The target was an NBR1-Ig-like domain-containing protein from Hydrogenophaga, possibly a single domain of it: MPDHTAILPGERFTKTWALQNAGSVPWNGRSLVWADDELVISLRNAHGQLQPLLDSHLDSLGRNVAVPTTLPGQLEELSVEFAAPLENCSVASIWRLEDAQGRPCFGPRCFLQAVVTVIGG

The starting binder was a nanobody (VHH) of 120 residues: QVQLQESGGGLVQPGGSLRLSCAASGSISSRNKMGWYRQTPGNQRELVATINSYGYTAYADSLKGRFTISRENAENTVYLQMNSLKPEDTAIYYCKYIDFGSERRAVDYWGQGTQVTVSS

A model of the two together, with the target as the first chain:
Amino acid sequence: MPDHTAILPGERFTKTWALQNAGSVPWNGRSLVWADDELVISLRNAHGQLQPLLDSHLDSLGRNVAVPTTLPGQLEELSVEFAAPLENCSVASIWRLEDAQGRPCFGPRCFLQAVVTVIGG
Amino acid sequence: QVQLQESGGGLVQPGGSLRLSCAASGSISSRNKMGWYRQTPGNQRELVATINSYGYTAYADSLKGRFTISRENAENTVYLQMNSLKPEDTAIYYCKYIDFGSERRAVDYWGQGTQVTVSS
């Protein structure tokens, strides 16, 4: 599902990211982990005004997704299910790959995102 | 349920130091993150520092080098060492507990807050 996809209030949907192990080390025991607590993102509303996303949420079904063992060169598709808020708004969720010791794999500001616009209802 | 108890706030002169503590009790998960946020009147809470259950830390950019977060996992207690305090650090400091379970929806917990005042 591309970012800024229009969805209905309260609608459940799945965001899928494709990640490739472009390094030389197998990925073992890694997790894709919810990171909205680190989110400082403003999006423009329908009136062109910047609004912070901290007051609106994309609710996820869980906060970690186990990453299968991924050998160098392999591609993995990781999916998270979300529920849109009941309000018309633009909302985001950010996620980060962590190693088995809870450390960011690609740096602390390297996030994957899901961004949707809730219209209708 | 998780309960959080903050302590260690108070009045200090500019350049001084304080150490905040936050003890978590109740149903503590093995995969969690605890952190400190602060709030001044009329503003939203802002991140100060976090530490996950593995000991990985993160800080707000403006506070690097002055504040240190640490964690005692046996007691589920986090600490914020605040050095070289400035008047702009005056705020209510809140402890937060974040659960990273695979459950359908995890509930985050906030402490009651502890006042830090930096004034000559």
């Amino acid at each position: 599902m591309p970012d800024h996809t229009a969805i209905l209030p309260g609608e459940r949907f799945t965001k899928t990211w494709a990640l490739q192990n472009a390094g030389s080390v197998p990925w073992n025991g890694r997790s894709l982990v919810w990171a909205d607590d680190e989110l400082v993102i403003s999006l423009r509303n329908a009136h062109g005004q910047l609004q912070p996303l901290l007051d609106s949420h994309l609710d996820s079904l869980g906060r970690n997704v186990a990453v299968p063992t991924t050998l160098p060169g392999q591609l993995e598709e990781l999916s998270v299910e979300f529920a849109a808020p009941l309000e018309n708004c633009s909302v985001a969720s950010i996620w980060r790959l962590e190693d088995a010791q809870g450390r960011p794999c690609f740096g602390p500001r390297c996030f994957l995102q899901a961004v949707v616009t809730v219209i209708g209802g | 349920q998780v309960q959080l108890q903050e302590s260690g706030g108070g009045l200090v002169q500019p350049g001084g130091s304080l150490r905040l503590s936050c003890a978590a009790s109740g149903s503590i998960s093995s995969r969690n993150k605890m952190g400190w946020y602060r709030q001044t009147p009329g503003n939203q809470r802002e991140l100060v520092a976090t530490i996950n259950s593995y000991g990985y830390t993160a800080y707000a950019d403006s506070l690097k080098g002055r504040f240190t977060i640490s964690r005692e996992n046996a007691e589920n207690t986090v600490y914020l060492q605040m050095n070289s305090l400035k008047p702009e650090d005056t705020a209510i400091y809140y402890c937060k507990y974040i659960d990273f379970g695979s459950e359908r929806r995890a509930v985050d917990y906030w402490g009651q807050g502890t006042q830090v005042t930096v004034s000559s």

The site combined strand residues of the target, including V33, W34, N64 and E98, with loops carrying the acidic D37 and E38, the basic R63, and the stretch from D99 to P104. The binder's CDR1 offered positive charges to the acidic residues, its CDR2 lay along that last stretch, and its CDR3 covered W34 and R63. Numbering is sequential along each chain, with no antibody scheme applied.

All structures and binding outcomes here were predicted computationally, and none was measured. Each candidate was made by mutating the best design so far, the incumbent, and was compared with it.

The first candidate, Y56H in CDR2, was predicted to bind far worse. Binder Y56 had rested against target R103 and P104, and with histidine the complex could not be modelled reliably. A tyrosine ring offers a broad face to a proline and to the stem of an arginine, which the smaller, more polar histidine probably matched poorly.

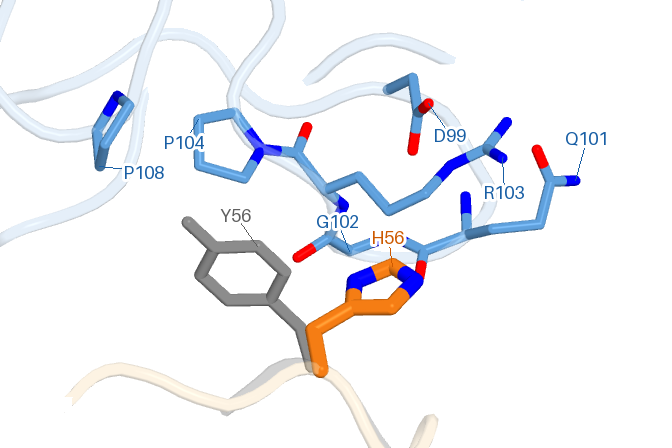
Y56H is laid onto the earlier pose near target R103 and P104, with the old side chain gray, the new one orange and target residues blue. Only one of the repeated predictions is pictured each time, with dashes for its possible hydrogen bonds; a bond that most other predictions lack is treated as absent in the text.

With Y54R+A106V, predicted affinity fell sharply. Binder Y54 in CDR2 had lain against target Q101 and G102, and binder A106 in CDR3 against target R63. No trustworthy arrangement emerged for the double mutant, so the loss could not be traced to either mutation.

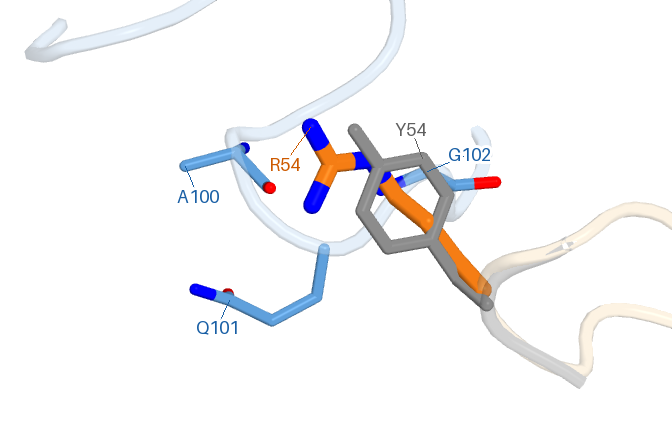
Y54R is superimposed on the earlier pose beside target A100, Q101 and G102.

I98F, in CDR3, was expected to be a stronger binder and became the incumbent. The phenylalanine met the same target residues as the isoleucine, W34 and D37, but its larger, flat ring plausibly covered the tryptophan better. Elsewhere, binder R105 came to rest on target D59, while binder K33 lost its salt bridge to target E38.

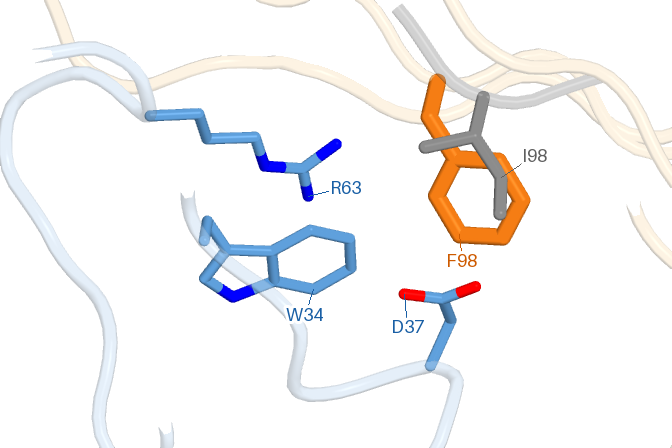
I98F is shown with target W34, D37 and R63.

S53R, in CDR2, was predicted to bind worse. Neither serine nor arginine made lasting contact with the target. Binder K33 regained its bridge to target E38 and binder R31 lost a hydrogen bond to target S31, but these distant shifts did not clearly explain the result.

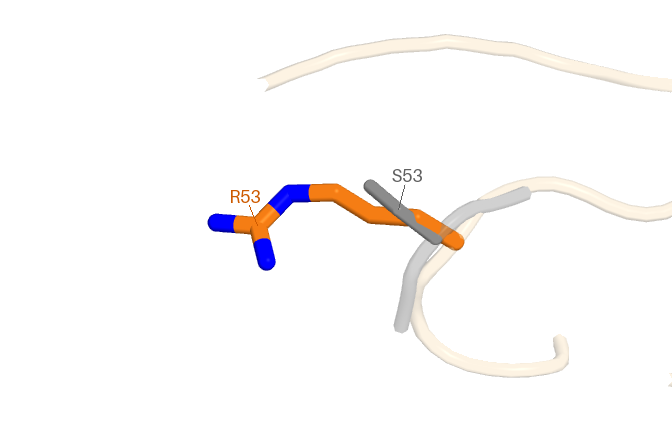
S53R is shown with no target residue near enough to be drawn.

Predicted affinity fell with F98N. Where the ring had pressed against target W34 and D37, the asparagine only grazed them and R63, and binder R105 left target D59. Polar contacts appeared elsewhere, including a hydrogen bond from binder Y37 to target D37, without making up the loss. Phenylalanine had now outperformed both isoleucine and asparagine, suggesting that this position rewarded a broad nonpolar surface.

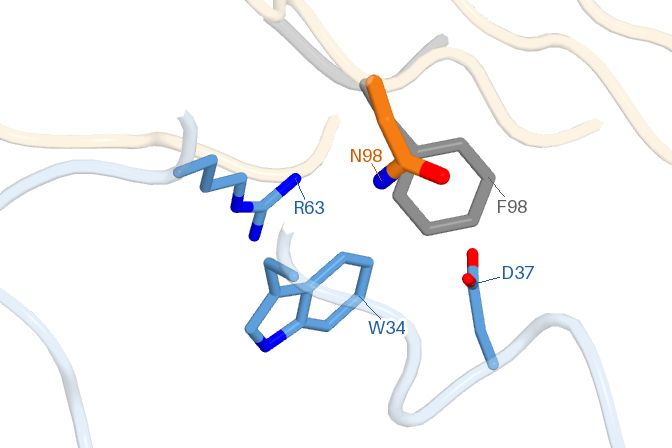
F98N is drawn among target W34, D37 and R63.

The Y54R+F100E candidate was predicted to bind better and took over as incumbent. Binder R54 kept the tyrosine's contacts with target Q101 and G102 and added a hydrogen bond to the backbone of target A100. In CDR3, E100 gave up the phenylalanine's packing against target V33, W34 and R63, but its backbone hydrogen-bonded to target N64. The neighboring binder G101 also paired backbone to backbone with target R63. The loop may have settled closer to the target's main chain, although this candidate alone could not separate the two mutations.

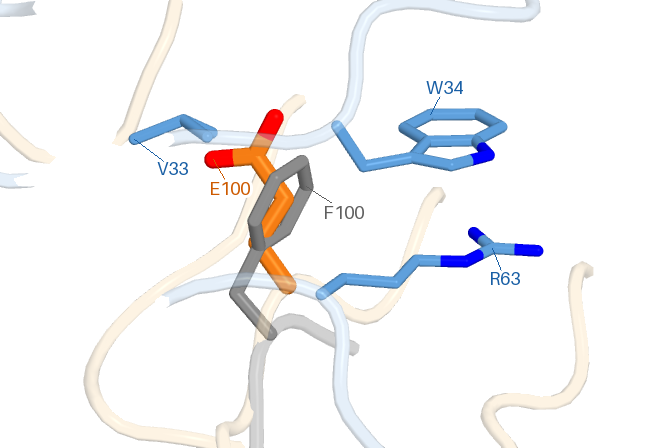
F100E appears beside target V33, W34 and R63.

D99N+R104Y, both in CDR3, was expected to be a weaker binder. Binder position 99 kept its backbone hydrogen bond to target R63. At binder position 104, a backbone pairing with target G62 gave way to tyrosine packing on target S60 and L61. Binder R31 also lost its salt bridge to target E98. The lost polar contacts may have outweighed the new packing, but neither mutation was tested alone.

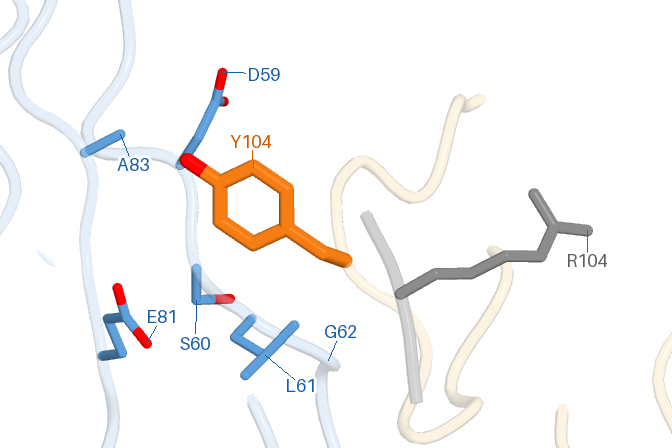
R104Y is shown with nearby target residues, including S60, L61 and G62.

For K33Y+A106I, predicted affinity dropped steeply, and the binder could not be placed with confidence. Binder K33 in CDR1 had packed against target D37 and formed a salt bridge with it, despite the like charge of target R96 nearby. Tyrosine could not supply that positive charge. Isoleucine also added branched bulk where binder A106 had met target R63, so either mutation could have been responsible.

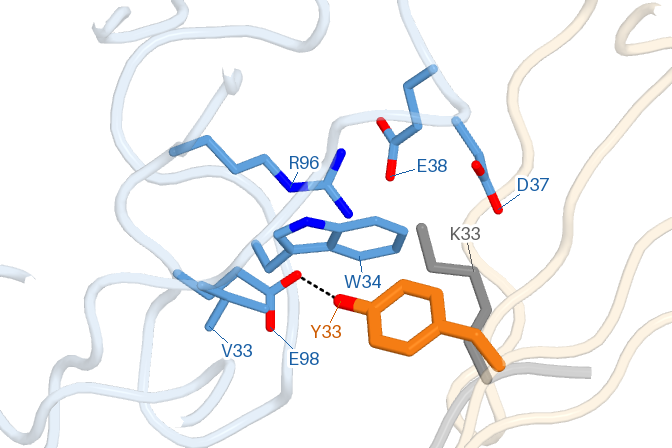
K33Y is drawn with target residues including D37, E38 and R96.

E103Y+D108E, both in CDR3, was predicted to bind much worse. Binder E103 had only brushed target L61 and G62, whereas binder D108 had formed a salt bridge with target R63. The modelled complex was too uncertain to show new contacts. Glutamate preserved the charge, so its extra length may have spoiled the bridge, or the new tyrosine may have disturbed the loop.

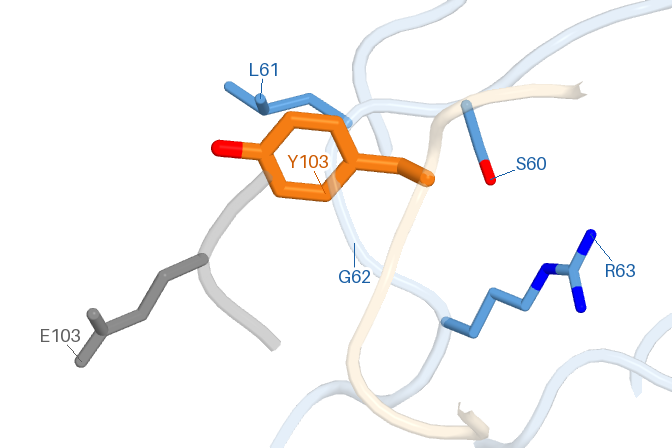
E103Y is laid onto the earlier pose alongside target S60, L61, G62 and R63.

R54Y+E100L left predicted affinity about level, and the incumbent stayed. Binder Y54 kept the packing on target Q101 and G102 without the hydrogen bond to target A100. Binder L100 traded the backbone bond to target N64 for packing on target V33, W34 and R63, and binder K33 again reached target E38. Gains and losses may have roughly cancelled.

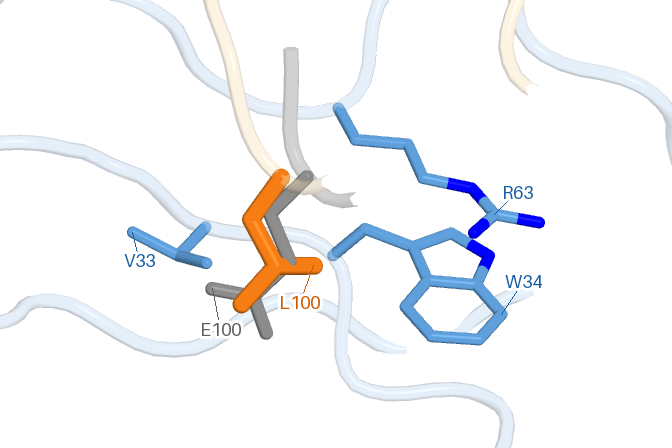
E100L is shown against target V33, W34 and R63.

R54Y alone was also predicted to bind about as well as the incumbent, which was retained. The tyrosine lay against target Q101 and G102, and losing the arginine's hydrogen bond to target A100 had no evident cost. This pointed to F100E as the source of the gain from Y54R+F100E, and cast suspicion on the valine in Y54R+A106V. Comparison with the preceding candidate also suggested that leucine and glutamate served about equally at binder position 100.

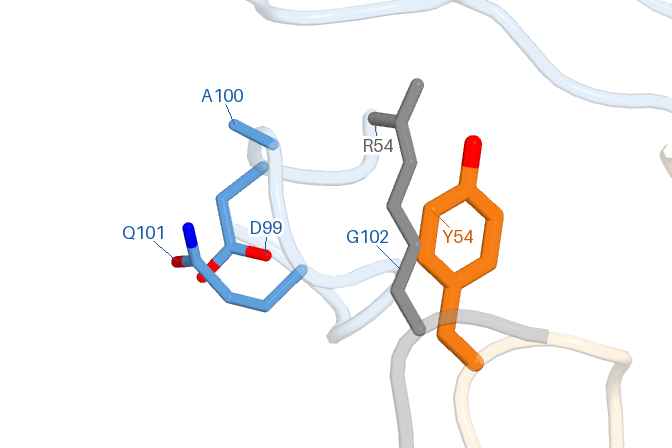
R54Y is drawn next to target D99, A100, Q101 and G102.

R31N, in CDR1, was expected to be a far weaker binder. Binder R31 had lain against target N64 and formed a salt bridge with target E98, while the short, neutral asparagine scarcely reached N64. Contacts loosened in all three CDRs, with binder K33 losing its packing on target D37, binder R54 its packing on target G102, and binder D99 its backbone bond to target R63. New contacts, such as binder Q44 against target L54, did not compensate. The arginine's reach and charge apparently helped hold the whole interface in position.

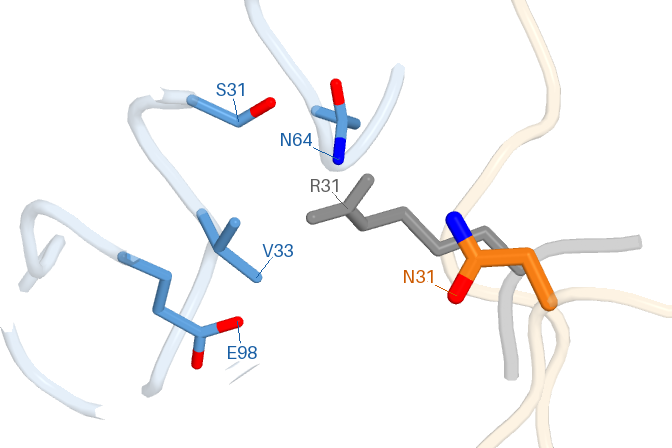
R31N is shown with target S31, V33, N64 and E98.

Predicted affinity fell heavily with R31K+D108G, and no dependable binding geometry was found. The mutations altered the binder's partners in the salt bridges to target E98 and R63. Lysine kept the charge but lacked arginine's broad hydrogen-bonding head, and glycine removed the acid entirely. Their separate effects remained unknown.

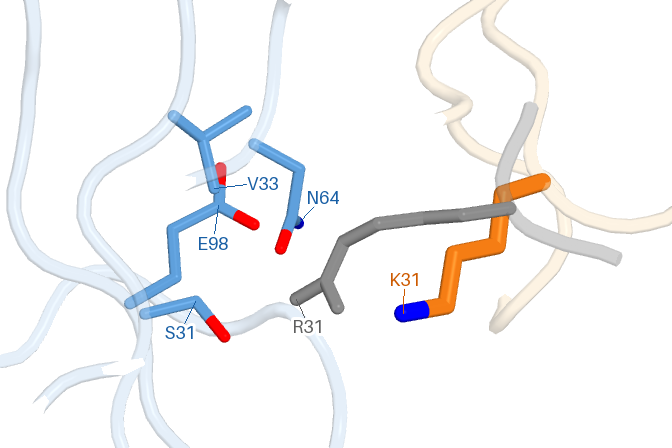
R31K appears among target S31, V33, N64 and E98.

E100Y was predicted to bind worse. The tyrosine packed on target V33, W34 and R63 and hydrogen-bonded to the backbone of W34. However, the backbone bonds from binder position 100 to target N64 and from binder G101 to target R63 disappeared. So did binder K33's packing on target D37 and binder R54's bond to target A100. Like phenylalanine before it, the ring may have held the loop away from the target's main chain.

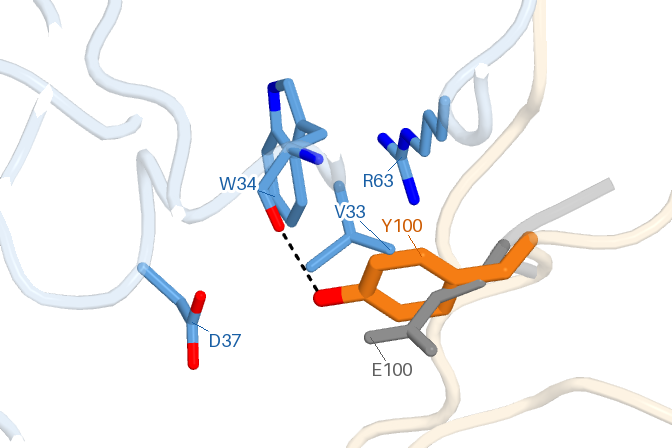
E100Y is drawn beside target V33, W34, D37 and R63.

With E100L+A106N, predicted affinity rose, and this candidate became the incumbent. Binder L100 packed on target W34 and R63 while keeping the backbone bond to target N64, and binder K33 recovered its bridge to target E38. Binder N106 made only glancing contact with target D59 and R63, where alanine had packed on R63. Leucine had looked neutral alongside binder Y54, so the asparagine or the combination may have mattered, but neither mutation was isolated in this background.

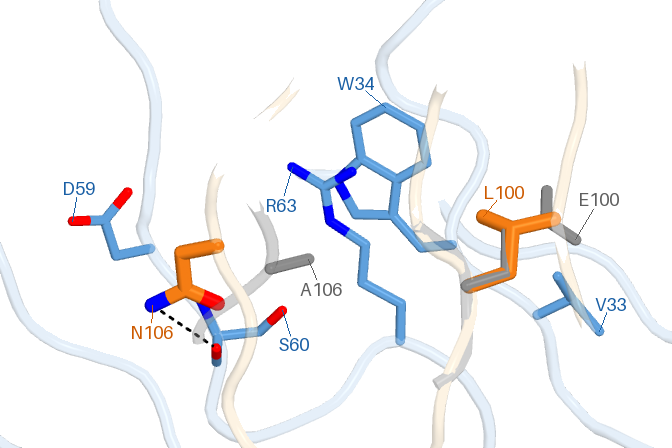
E100L and A106N are shown with target V33, W34, D59, S60 and R63.

L100F+R104P was expected to be a much weaker binder. The phenylalanine packed on target V33, W34 and R63 but lost the backbone bond to target N64, and binder K33 let go of target E38. The proline, like the arginine it replaced, only skimmed target S60, L61 and G62. The result fitted the earlier trouble with rings at binder position 100, though proline could also have distorted CDR3 by restricting its backbone.

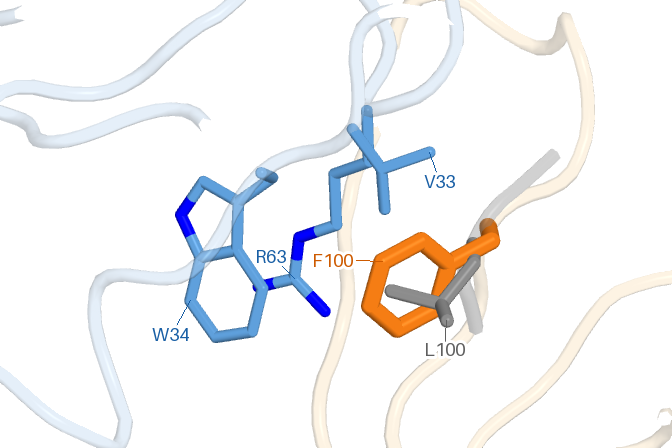
L100F is drawn against target V33, W34 and R63.

L100I+D108G was predicted to bind far worse. Isoleucine kept the backbone bond to target N64 and the packing on target R63, but met target V33 in place of W34. Binder G108 had no sustained target contact, so the salt bridge to R63 was gone. A new backbone pairing between binder R104 and target L61 did not offset this. The missing bridge was a plausible cause, although the isoleucine could have contributed.

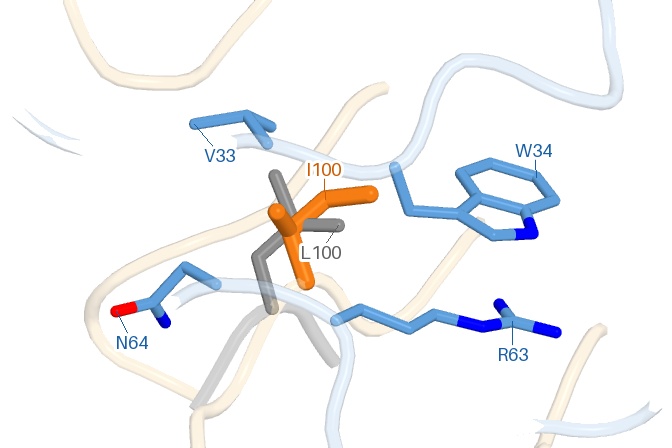
L100I is shown with target V33, W34, R63 and N64.

The best design overall was the E100L+A106N candidate, which differed from the start by Y54R+I98F+F100L+A106N. It was predicted to bind far better than the starting nanobody, with moderate confidence in the modelled interface.

Its sequence was: QVQLQESGGGLVQPGGSLRLSCAASGSISSRNKMGWYRQTPGNQRELVATINSRGYTAYADSLKGRFTISRENAENTVYLQMNSLKPEDTAIYYCKYFDLGSERRNVDYWGQGTQVTVSS

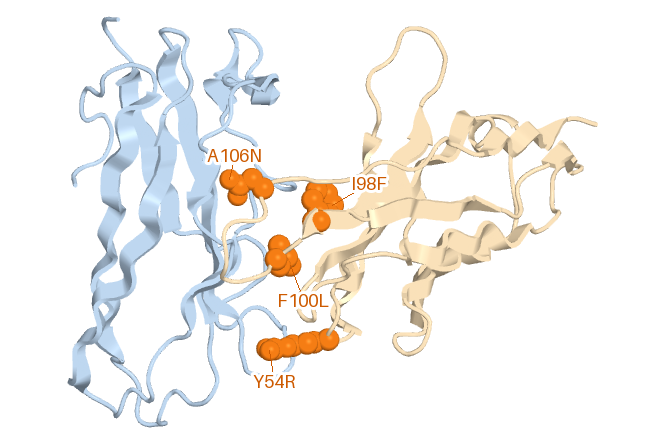
The whole final complex is shown with the target pale blue, the binder pale orange and the side chains that differ from the start as orange spheres.

For this target, the predictions favored arginine at binder position 31 to reach target E98, tyrosine at 56 against target R103 and P104, and phenylalanine at 98 over target W34 and D37. Single mutations supported each of these choices. They also favored keeping binder K33 opposite target D37 and E38, and binder D108 opposite target R63, though those positions were only ever changed in pairs.

At binder position 100, the predictions favored leucine or glutamate over an aromatic ring, at least with F98 present. The best design combined leucine packing on target W34 with backbone hydrogen bonds from binder residues 99 to 101 to target R63 and N64. Binder position 54 accepted arginine or tyrosine, and 106 accommodated alanine or asparagine.

The predictions argued against shorter polar replacements at binder positions 31, 56 and 98, and against arginine at 53. On the weaker evidence of paired mutations, they also discouraged valine or isoleucine at 106 and tyrosine or proline at 103 or 104 where these were tried. Extra side-chain packing in CDR3 was generally not favored when it displaced the loop's backbone hydrogen bonds to the target.